The binder, a nanobody, covered a mostly helical surface of a DUF5133 domain-containing protein from Streptomyces, where exposed leucines and a valine lay among polar and acidic side chains. Nothing here was measured in a lab: the structures were predicted, and each effect was judged from the computed interface.

Target sequence: MLTPSPDVMRTLLARYNELQLRHSQDSDYELQRSLEDVTYTLCVSTGTRTVHDALLAADSILRKAASEEEAAAGIPVQRMTGARPAIPKPRTL

Starting binder sequence: EVQLVESGGGLVQPGGSLTLSCAASGFDVYFYLVAWYRQAPGKKRELVAGIFFLGPTYYMDSVKGRFTISRDNAKNSVYLQMNSLRAEDTAVYYCARLGQFGFGEDERTHWGQGTLVTVSS

Modelled complex:
């Protein structure tokens, strides 16, 4: 099973966020189709059936990538919980 | 089942500050686009600020640098810090959860009942 790279996942999510915002302001057929396409891609890329489950999987992928970057750079890893305290974002080089 | 309850509105002088709160239930604010809208009497409702999954934010041009949207996942709440308030910011402010898209998802926008902000001398 192939896991999308963190960069690919961030790009897909940025596209999804952009389309959600545009759709909230002015919905049309092209925007609706684009939303359906990006949600389909998110689901396929994560092996999930719903966009909510795709976002859960994406969160896990991106948290794992951030933790691995912090460990490689010697940056302290903060514990992630269901309460989701503020987490410093690692610097990407 | 989805509920959004706004609070923190009130009367404030120009140049003043207010913090609006939006307490959400029935969904996890982290996974949705949650936004503040406002509506002045006789005008259309307009998008003021939004916070996305993973934390990116949006602001309408007239509030950039003055307003800050934030999220507290532990309290399942979203906030709008409003600084340097002006008379044109007078409106009823609404918290909204925008829809998610895909088969079986709730694509509707869900609205709170609103909180009044009045900026007046």
């Amino acid at each position: 099973m192939l896991t999308p790279s963190p960069d690919v996942m961030r790009t897909l999510l940025a596209r999804y966020n952009e389309l959600q915002l545009r759709h909230s302001q002015d919905s049309d057929y092209e925007l609706q189709r684009s939303l359906e396409d990006v949600t389909y891609t998110l689901c396929v890329s994560t092996g999930t059936r719903t966009v909510h489950d795709a976002l859960l999987a994406a969160d896990s992928i991106l948290r794992k990538a951030a933790s691995e970057e912090e460990a490689a750079a010697g940056i302290p890893v903060q514990r992630m919980t269901g309460a989701r305290p503020a987490i410093p974002k690692p610097r990407t080089l | 089942e989805v509920q959004l309850v706004e609070s923190g509105g009130g009367l404030v002088q120009p140049g003043g500050s207010l913090t609006l709160s939006c307490a959400a239930s029935g969904f996890d604010v982290y996974f949705y686009l949650v936004a503040w809208y406002r509506q002045a009497p006789g005008k259309k409702r307009e998008l003021v600020a939004g916070i996305f999954f993973l934390g990116p934010t949006y602001y309408m041009d007239s509030v950039k640098g003055r307003f800050t949207i934030s999220r507290d996942n532990a309290k399942n709440s979203v906030y709008l810090q409003m600084n340097s308030l002006r008379a044109e910011d007078t409106a009823v402010y609404y918290c909204a959860r925008l829809g998610q898209f895909g088969f079986g998802e709730d694509e509707r926008t869900h609205w709170g009942q609103g909180t009044l902000v009045t900026v007046s001398s």

Residues are numbered sequentially along each chain, without an antibody numbering scheme. At the start, all three binding loops reached the target. In CDR1, Tyr30 met target Asp59, Phe31 lay against target His52, Leu55 and Leu56, and Leu33 touched target Gln20. In CDR2, Phe52 and Tyr58 shared target Leu21, while Phe53 covered target Leu13, Leu55 and Asp59. CDR3 spanned a stretch that included target His23, Ser24, Leu35 and Val51.

## Round 1: position 30

Swapping tyrosine 30 to phenylalanine in CDR1 left predicted binding about the same. Without its hydroxyl, the ring gave up a hydrogen bond to target Asp59 but still rested against that residue. The bond therefore seemed to add little, as often happens where water competes for the same groups. Tyr30 stayed.

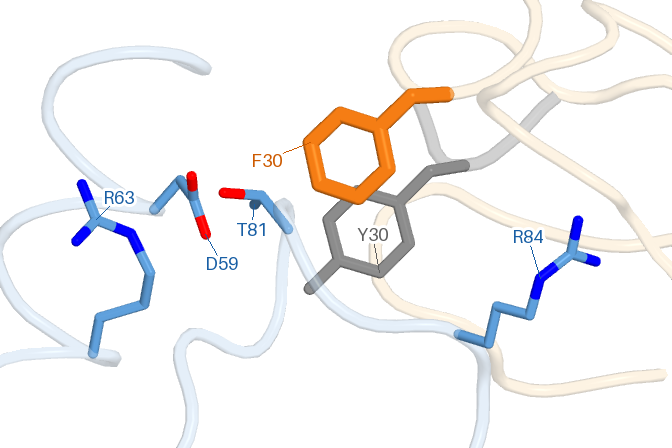
Tyrosine 30 (old side chain, gray) to phenylalanine (new, orange), with target Asp59, Arg63, Thr81 and Arg84 in blue. Here and below, any dashes link polar atoms that lie close in one sampled model; a bond that most other predictions lack is treated as absent in the text.

## Round 2: position 28

With aspartate 28 changed to asparagine in CDR1, the design underperformed the start in silico. Neither side chain held a steady target contact, yet the binder shifted. Its Gln100 and Phe101 gained hydrogen bonds, while Phe101 left target His23 and Glu105 left target Val51. The effect was apparently indirect, and the swap was dropped.

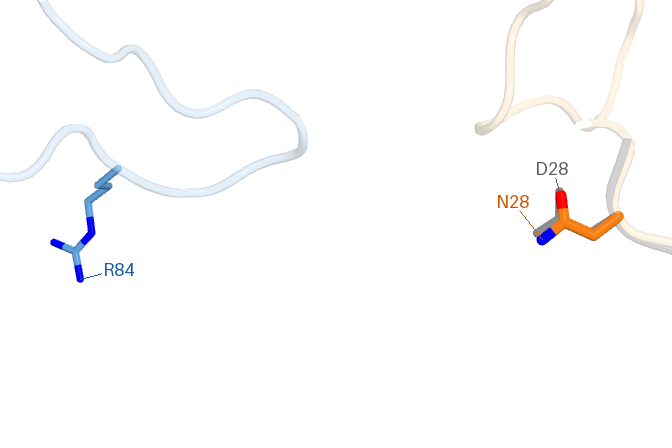
Aspartate 28 to asparagine, with target Arg84.

## Round 3: position 100

Glutamine 100 to leucine, in CDR3, made no clear difference to predicted binding. Glutamine had leaned on target Val51, whereas leucine leaned on target His52. Next door, binder Phe101 traded target His23 for contacts with target Tyr16 and Glu36. These exchanges may have balanced out, and the start remained the best design so far.

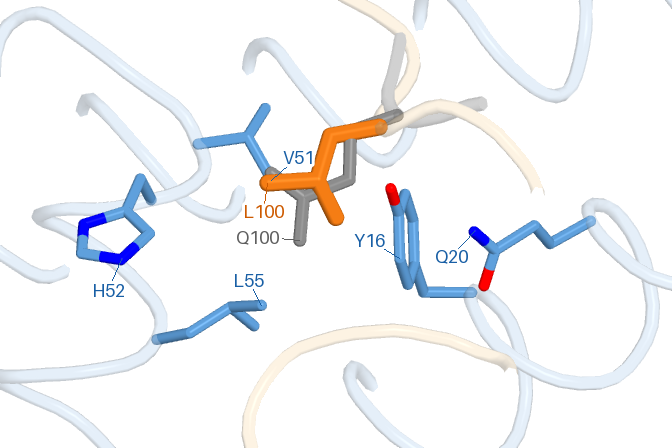
Glutamine 100 to leucine, among target Tyr16, Gln20, Val51, His52 and Leu55.

## Round 4: position 98

A swap of leucine 98 to glycine in CDR3 performed on a par with the start in silico. Removing the side chain ended its packing against target Ser24, but the binder's framework residue Tyr37 formed hydrogen bonds to that serine, and Tyr30 gained one to target Arg63. These may have offset the loss. Glycine was not adopted.

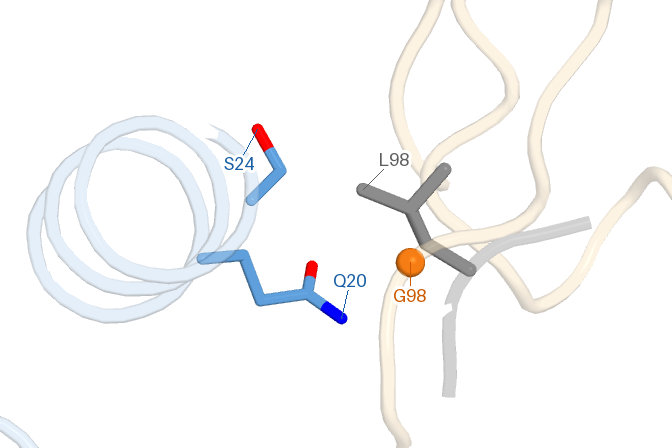
Leucine 98 to glycine, with target Gln20 and Ser24.

## Round 5: positions 30 and 58

Tyrosine 30 to histidine in CDR1 was paired with tyrosine 58 to lysine in CDR2, and predicted binding was weaker. His30 only grazed target Asp59, losing both the hydrogen bond and the close packing, while Lys58 still lay against target Leu21. Since phenylalanine had been tolerated at 30, packing there may have mattered more than the bond, but either swap could have caused the decline. Neither was kept.

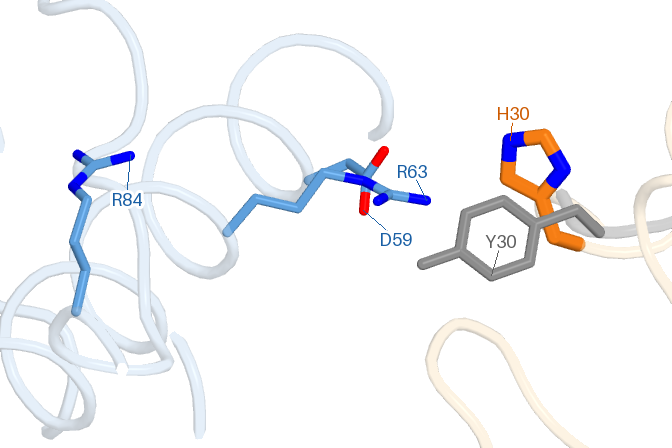
Tyrosine 30 to histidine, with target Asp59, Arg63 and Arg84.

## Round 6: positions 28 and 52

The variant combining aspartate 28 to proline in CDR1 with phenylalanine 52 to lysine in CDR2 underperformed in silico. Pro28 found a new contact with target Pro88. Lys52 kept the phenylalanine's contact with target Asn17 but lost the one with target Leu21. A charged group is a poor partner for a leucine, although the proline's constraint on the backbone could also have been responsible. Both swaps were set aside.

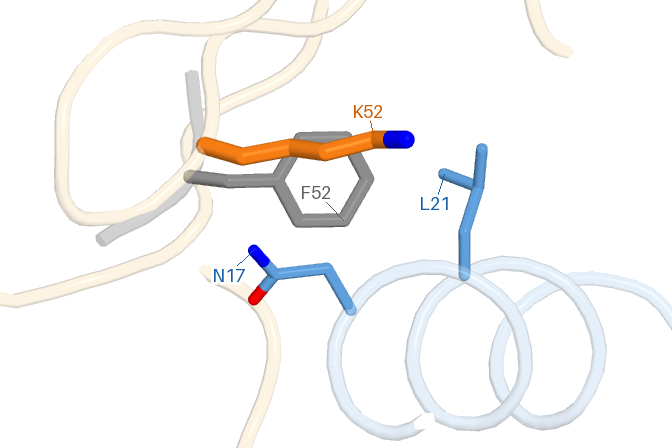
Phenylalanine 52 to lysine, with target Asn17 and Leu21.

## Round 7: position 103

Predicted binding held steady when phenylalanine 103 was changed to aspartate in CDR3. The ring had merely brushed target Thr50. Aspartate settled against target Thr50 and Val51 and hydrogen-bonded to the target backbone at Val51 and His52, while binder Glu105 lost its packing there. The new bonds may only have repaid the cost of stripping water from a charge. The start was retained.

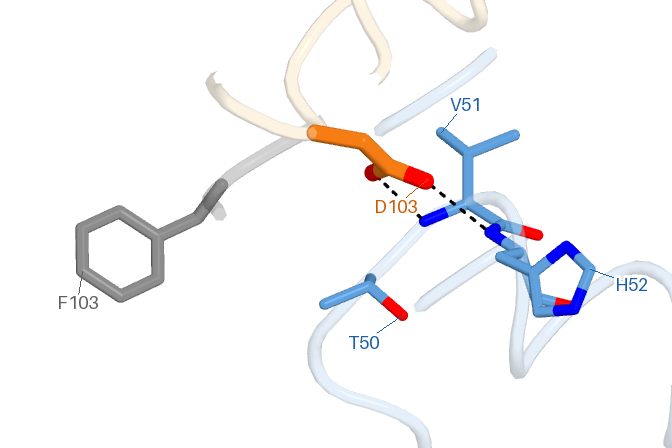
Phenylalanine 103 to aspartate, with the old binder laid onto the new pose beside target Thr50, Val51 and His52.

## Round 8: position 98

Changing leucine 98 to histidine in CDR3 gave a design that outperformed the start in silico. Like leucine, histidine sat against target Ser24, and its polar ring plausibly suited that hydroxyl-bearing neighbour. Elsewhere, binder Glu107 gained a hydrogen bond to target Gln32, though it also approached the like charge of target Glu36. The His98 variant became the best design so far.

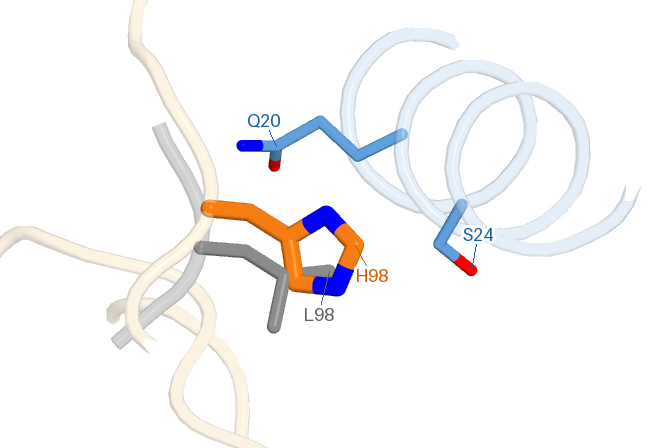
Leucine 98 to histidine, with target Gln20 and Ser24.

## Round 9: position 56

Proline 56 to leucine, in CDR2, weakened predicted binding relative to the His98 design. Leucine made fuller contact with target Asn17, which proline had hardly reached, so the contacts did not explain the result. Proline may have helped to hold the loop in shape, and it stayed.

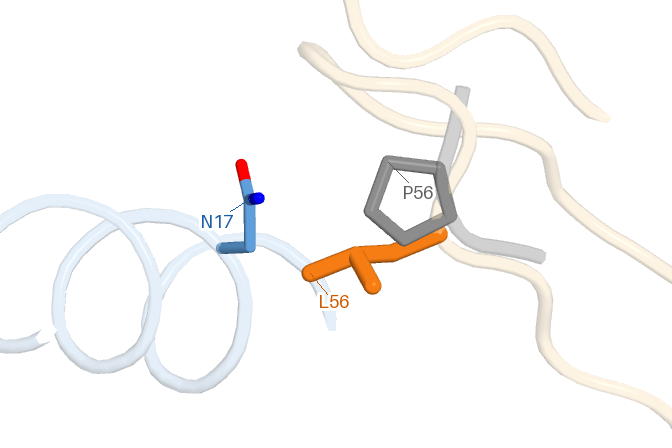
Proline 56 to leucine, with target Asn17.

## Round 10: position 31

After a swap of phenylalanine 31 to histidine in CDR1, predicted binding was far weaker. Histidine still met target His52 and Leu56 but no longer reached target Leu55, and binder Tyr58, Glu105 and Glu107 lost hydrogen bonds. The leucine-rich patch probably needed a larger, nonpolar ring, and contacts gained elsewhere did not compensate. Phe31 was kept.

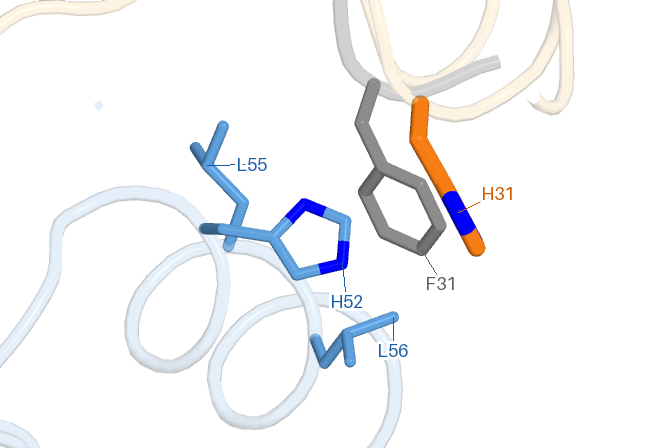
Phenylalanine 31 to histidine, with target His52, Leu55 and Leu56.

## Round 11: position 99

The swap of glycine 99 to proline in CDR3 outperformed the best design so far in silico. Both residues only skimmed target Gln20, and binder Glu105 lost a hydrogen bond to the backbone of target Val51, so no new contact accounted for the gain. Proline restricts a backbone that glycine leaves flexible, which may have favored the bound shape of the loop. Pro99 was carried forward with His98.

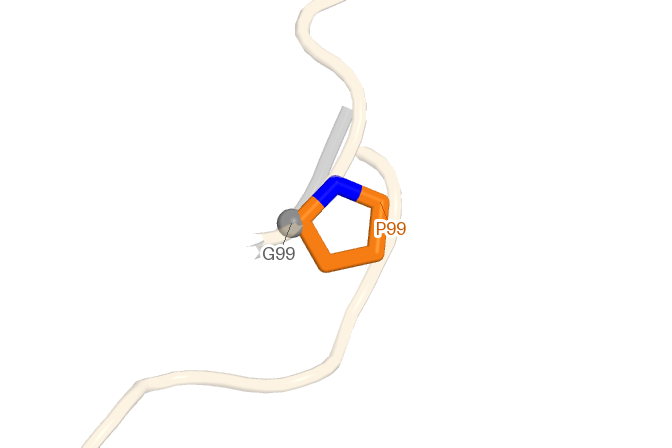
Glycine 99 to proline, with the old binder laid onto the new pose and no target residue near enough to draw.

## Round 12: positions 100 and 101

Glutamine 100 to asparagine and phenylalanine 101 to leucine, made together in CDR3, underperformed by a wide margin in silico. Asn100 hydrogen-bonded to target Tyr16 instead of resting on target Val51. Leu101 held on to target His23 and Leu35 but lost the packing against target Gln32 and a backbone hydrogen bond to target Thr39. Binder Glu107 also let go of target Gln32. Losing the broad aromatic face was a plausible cause, but the swaps were not tested separately. Both were discarded.

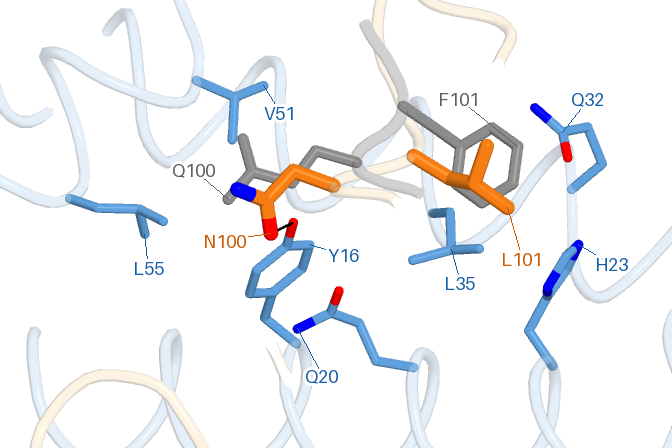
Glutamine 100 to asparagine and phenylalanine 101 to leucine, with target residues including Tyr16, His23, Gln32, Leu35 and Val51.

## Round 13: position 58

With tyrosine 58 changed to isoleucine in CDR2, predicted binding was weaker. In the best design so far, tyrosine both covered target Leu21 and hydrogen-bonded to target Gln25. Isoleucine, shorter and without a hydroxyl, managed only the packing. The binder also shifted, gaining some hydrogen bonds but losing those from its Tyr37 and Phe101. Tyrosine's reach may have helped to set the pose, and it was retained.

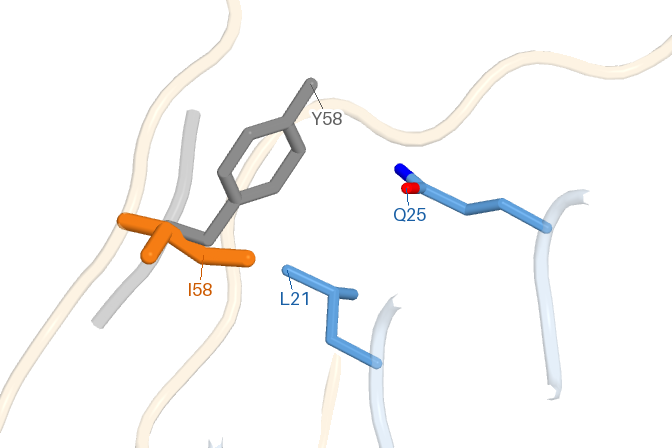
Tyrosine 58 to isoleucine, with target Leu21 and Gln25.

## Round 14: position 109

Threonine 109 to aspartate, late in CDR3, roughly matched the best design so far in silico. Neither residue had a lasting contact with the target, which probably explained why the added charge mattered little. Binder Gln100 gained a backbone hydrogen bond to target Tyr16 as Glu105 slipped off target Val51. The swap was not carried forward.

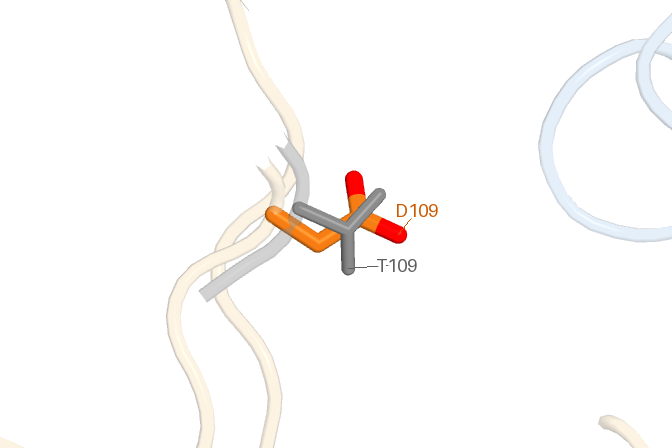
Threonine 109 to aspartate, with no target residue close enough to show.

## Round 15: position 33

Swapping leucine 33 to aspartate in CDR1 made predicted binding much weaker. Leucine had pressed against target Gln20, but aspartate scarcely reached it. The pose moved, bringing new CDR2 contacts while binder Tyr37, Gln100 and Phe101 lost others. A short, charged side chain was probably costly in a place that leucine could fill without needing water or a polar partner. Leu33 stayed.

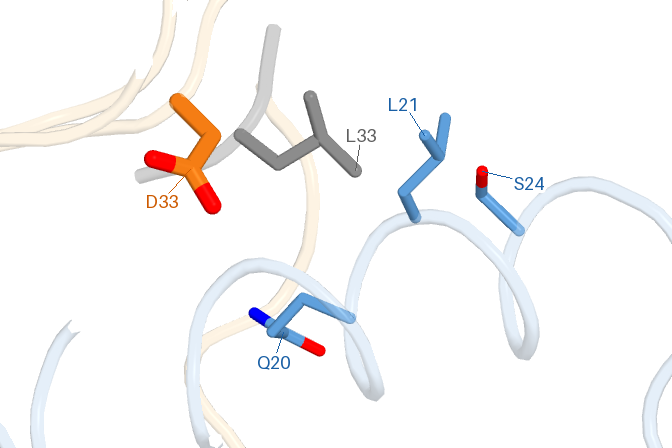
Leucine 33 to aspartate, with target Gln20, Leu21 and Ser24.

## Round 16: positions 52 and 98

Phenylalanine 52 to leucine in CDR2 came with histidine 98 to methionine in CDR3, and predicted binding was stronger. Leu52 kept target Asn17 but released target Leu21. His98 had by then been touching target Gln20, His23 and Ser24, with hydrogen bonds to the latter two, whereas Met98 simply rested on that serine.

The gains came elsewhere: binder Phe53 formed a backbone hydrogen bond to target Asn17, Leu54 met target Leu13, and framework Leu47 reached target Ser24. A smaller residue at 52 or a more flexible one at 98 may have let these settle, but neither swap could be credited alone. Both joined Pro99 in the best design so far.

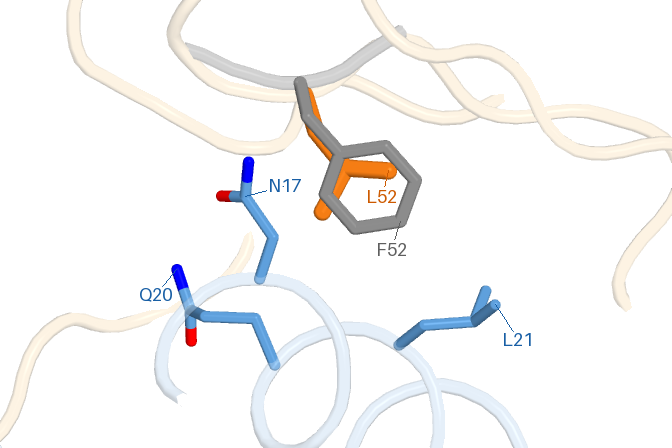
Phenylalanine 52 to leucine, with target Asn17, Gln20 and Leu21.

## Round 17: positions 32 and 99

Together, tyrosine 32 to histidine in CDR1 and proline 99 to methionine in CDR3 underperformed that design in silico. Position 32 had no steady target contact before or after. Met99 lay against target His23, which proline had only brushed, and binder Glu105 gained hydrogen bonds to the target backbone, while Leu47 left target Ser24. Lost loop stiffness would fit round 11, though His32 may have contributed. Neither swap was kept.

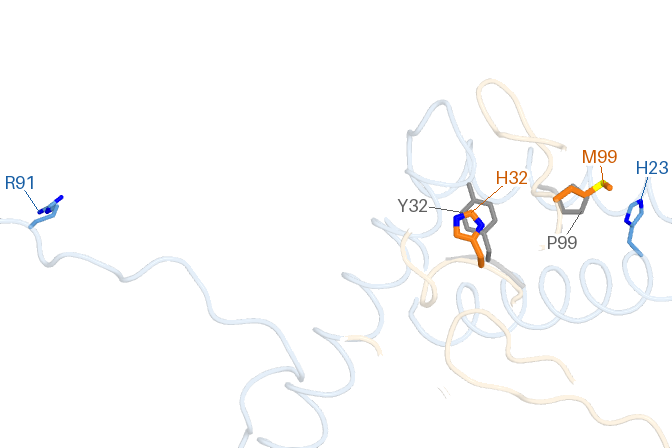
Tyrosine 32 to histidine and proline 99 to methionine, with target His23 and Arg91.

## Round 18: positions 27 and 100

When phenylalanine 27 to glutamate in CDR1 was combined with glutamine 100 to tyrosine in CDR3, predicted binding was weaker. Tyr100 kept target Val51, added packing against target His52 and Leu55, and hydrogen-bonded to that histidine. However, binder Leu47 and Leu54 lost the contacts gained in round 16. Neither residue at 27 steadily touched the target, but phenylalanine there often supports CDR1 from within, so glutamate may have unsettled the loop. The effect of Tyr100 alone remained unknown, and the pair was dropped.

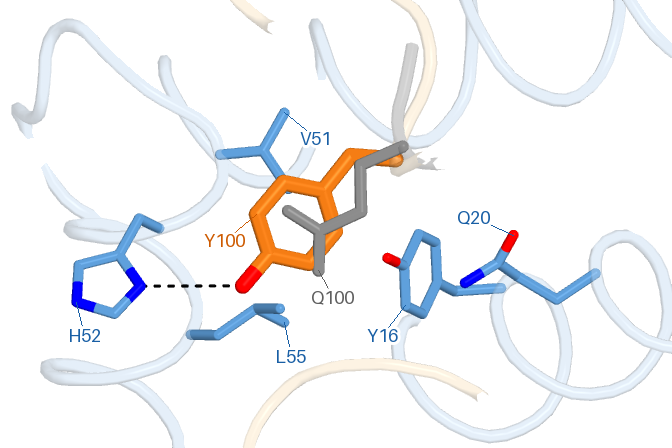
Glutamine 100 to tyrosine, among target Tyr16, Gln20, Val51, His52 and Leu55.

## The best design and what the target wanted

The round 16 design ranked highest overall and far outperformed the start in silico. Its net changes were phenylalanine 52 to leucine, leucine 98 to methionine and glycine 99 to proline.

Final binder sequence: EVQLVESGGGLVQPGGSLTLSCAASGFDVYFYLVAWYRQAPGKKRELVAGILFLGPTYYMDSVKGRFTISRDNAKNSVYLQMNSLRAEDTAVYYCARMPQFGFGEDERTHWGQGTLVTVSS

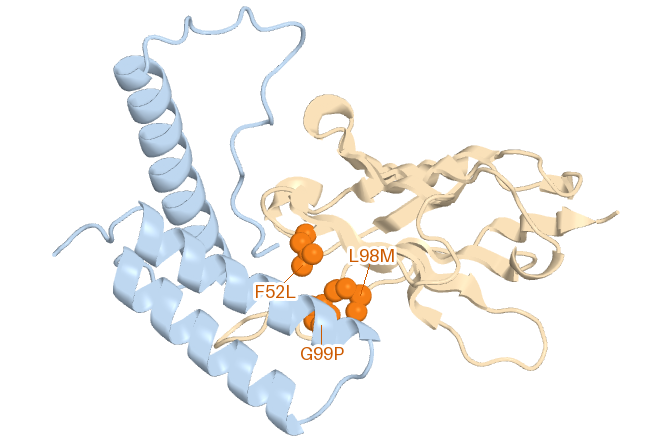
The whole final complex, with the target pale blue, the binder pale orange and its changed side chains, Leu52, Met98 and Pro99, as orange spheres.

The predictions favored a binder that laid nonpolar and aromatic side chains across the target's helices. The clearest cases were a nonpolar ring at 31 against target His52, Leu55 and Leu56, leucine at 33 against target Gln20, and tyrosine at 58 spanning target Leu21 and Gln25. Phe101, against target His23, Gln32 and Leu35, also appeared important, though it was changed only in a pair. Phe53 covered target Leu13, Leu55 and Asp59 but was never varied. At 30, either tyrosine or phenylalanine served against target Asp59.

Around these positions, the predictions favored proline at 56 and 99, probably for loop shape, aspartate over asparagine at 28, and leucine at 52 together with methionine at 98. They most clearly disfavored a smaller polar ring at 31, a negative charge at 33, and shrinking 100 and 101 together. Extra contact at 56 or 103 brought no computed benefit, so the predictions favored preserving the main packing residues and the loops that presented them over simply adding contacts.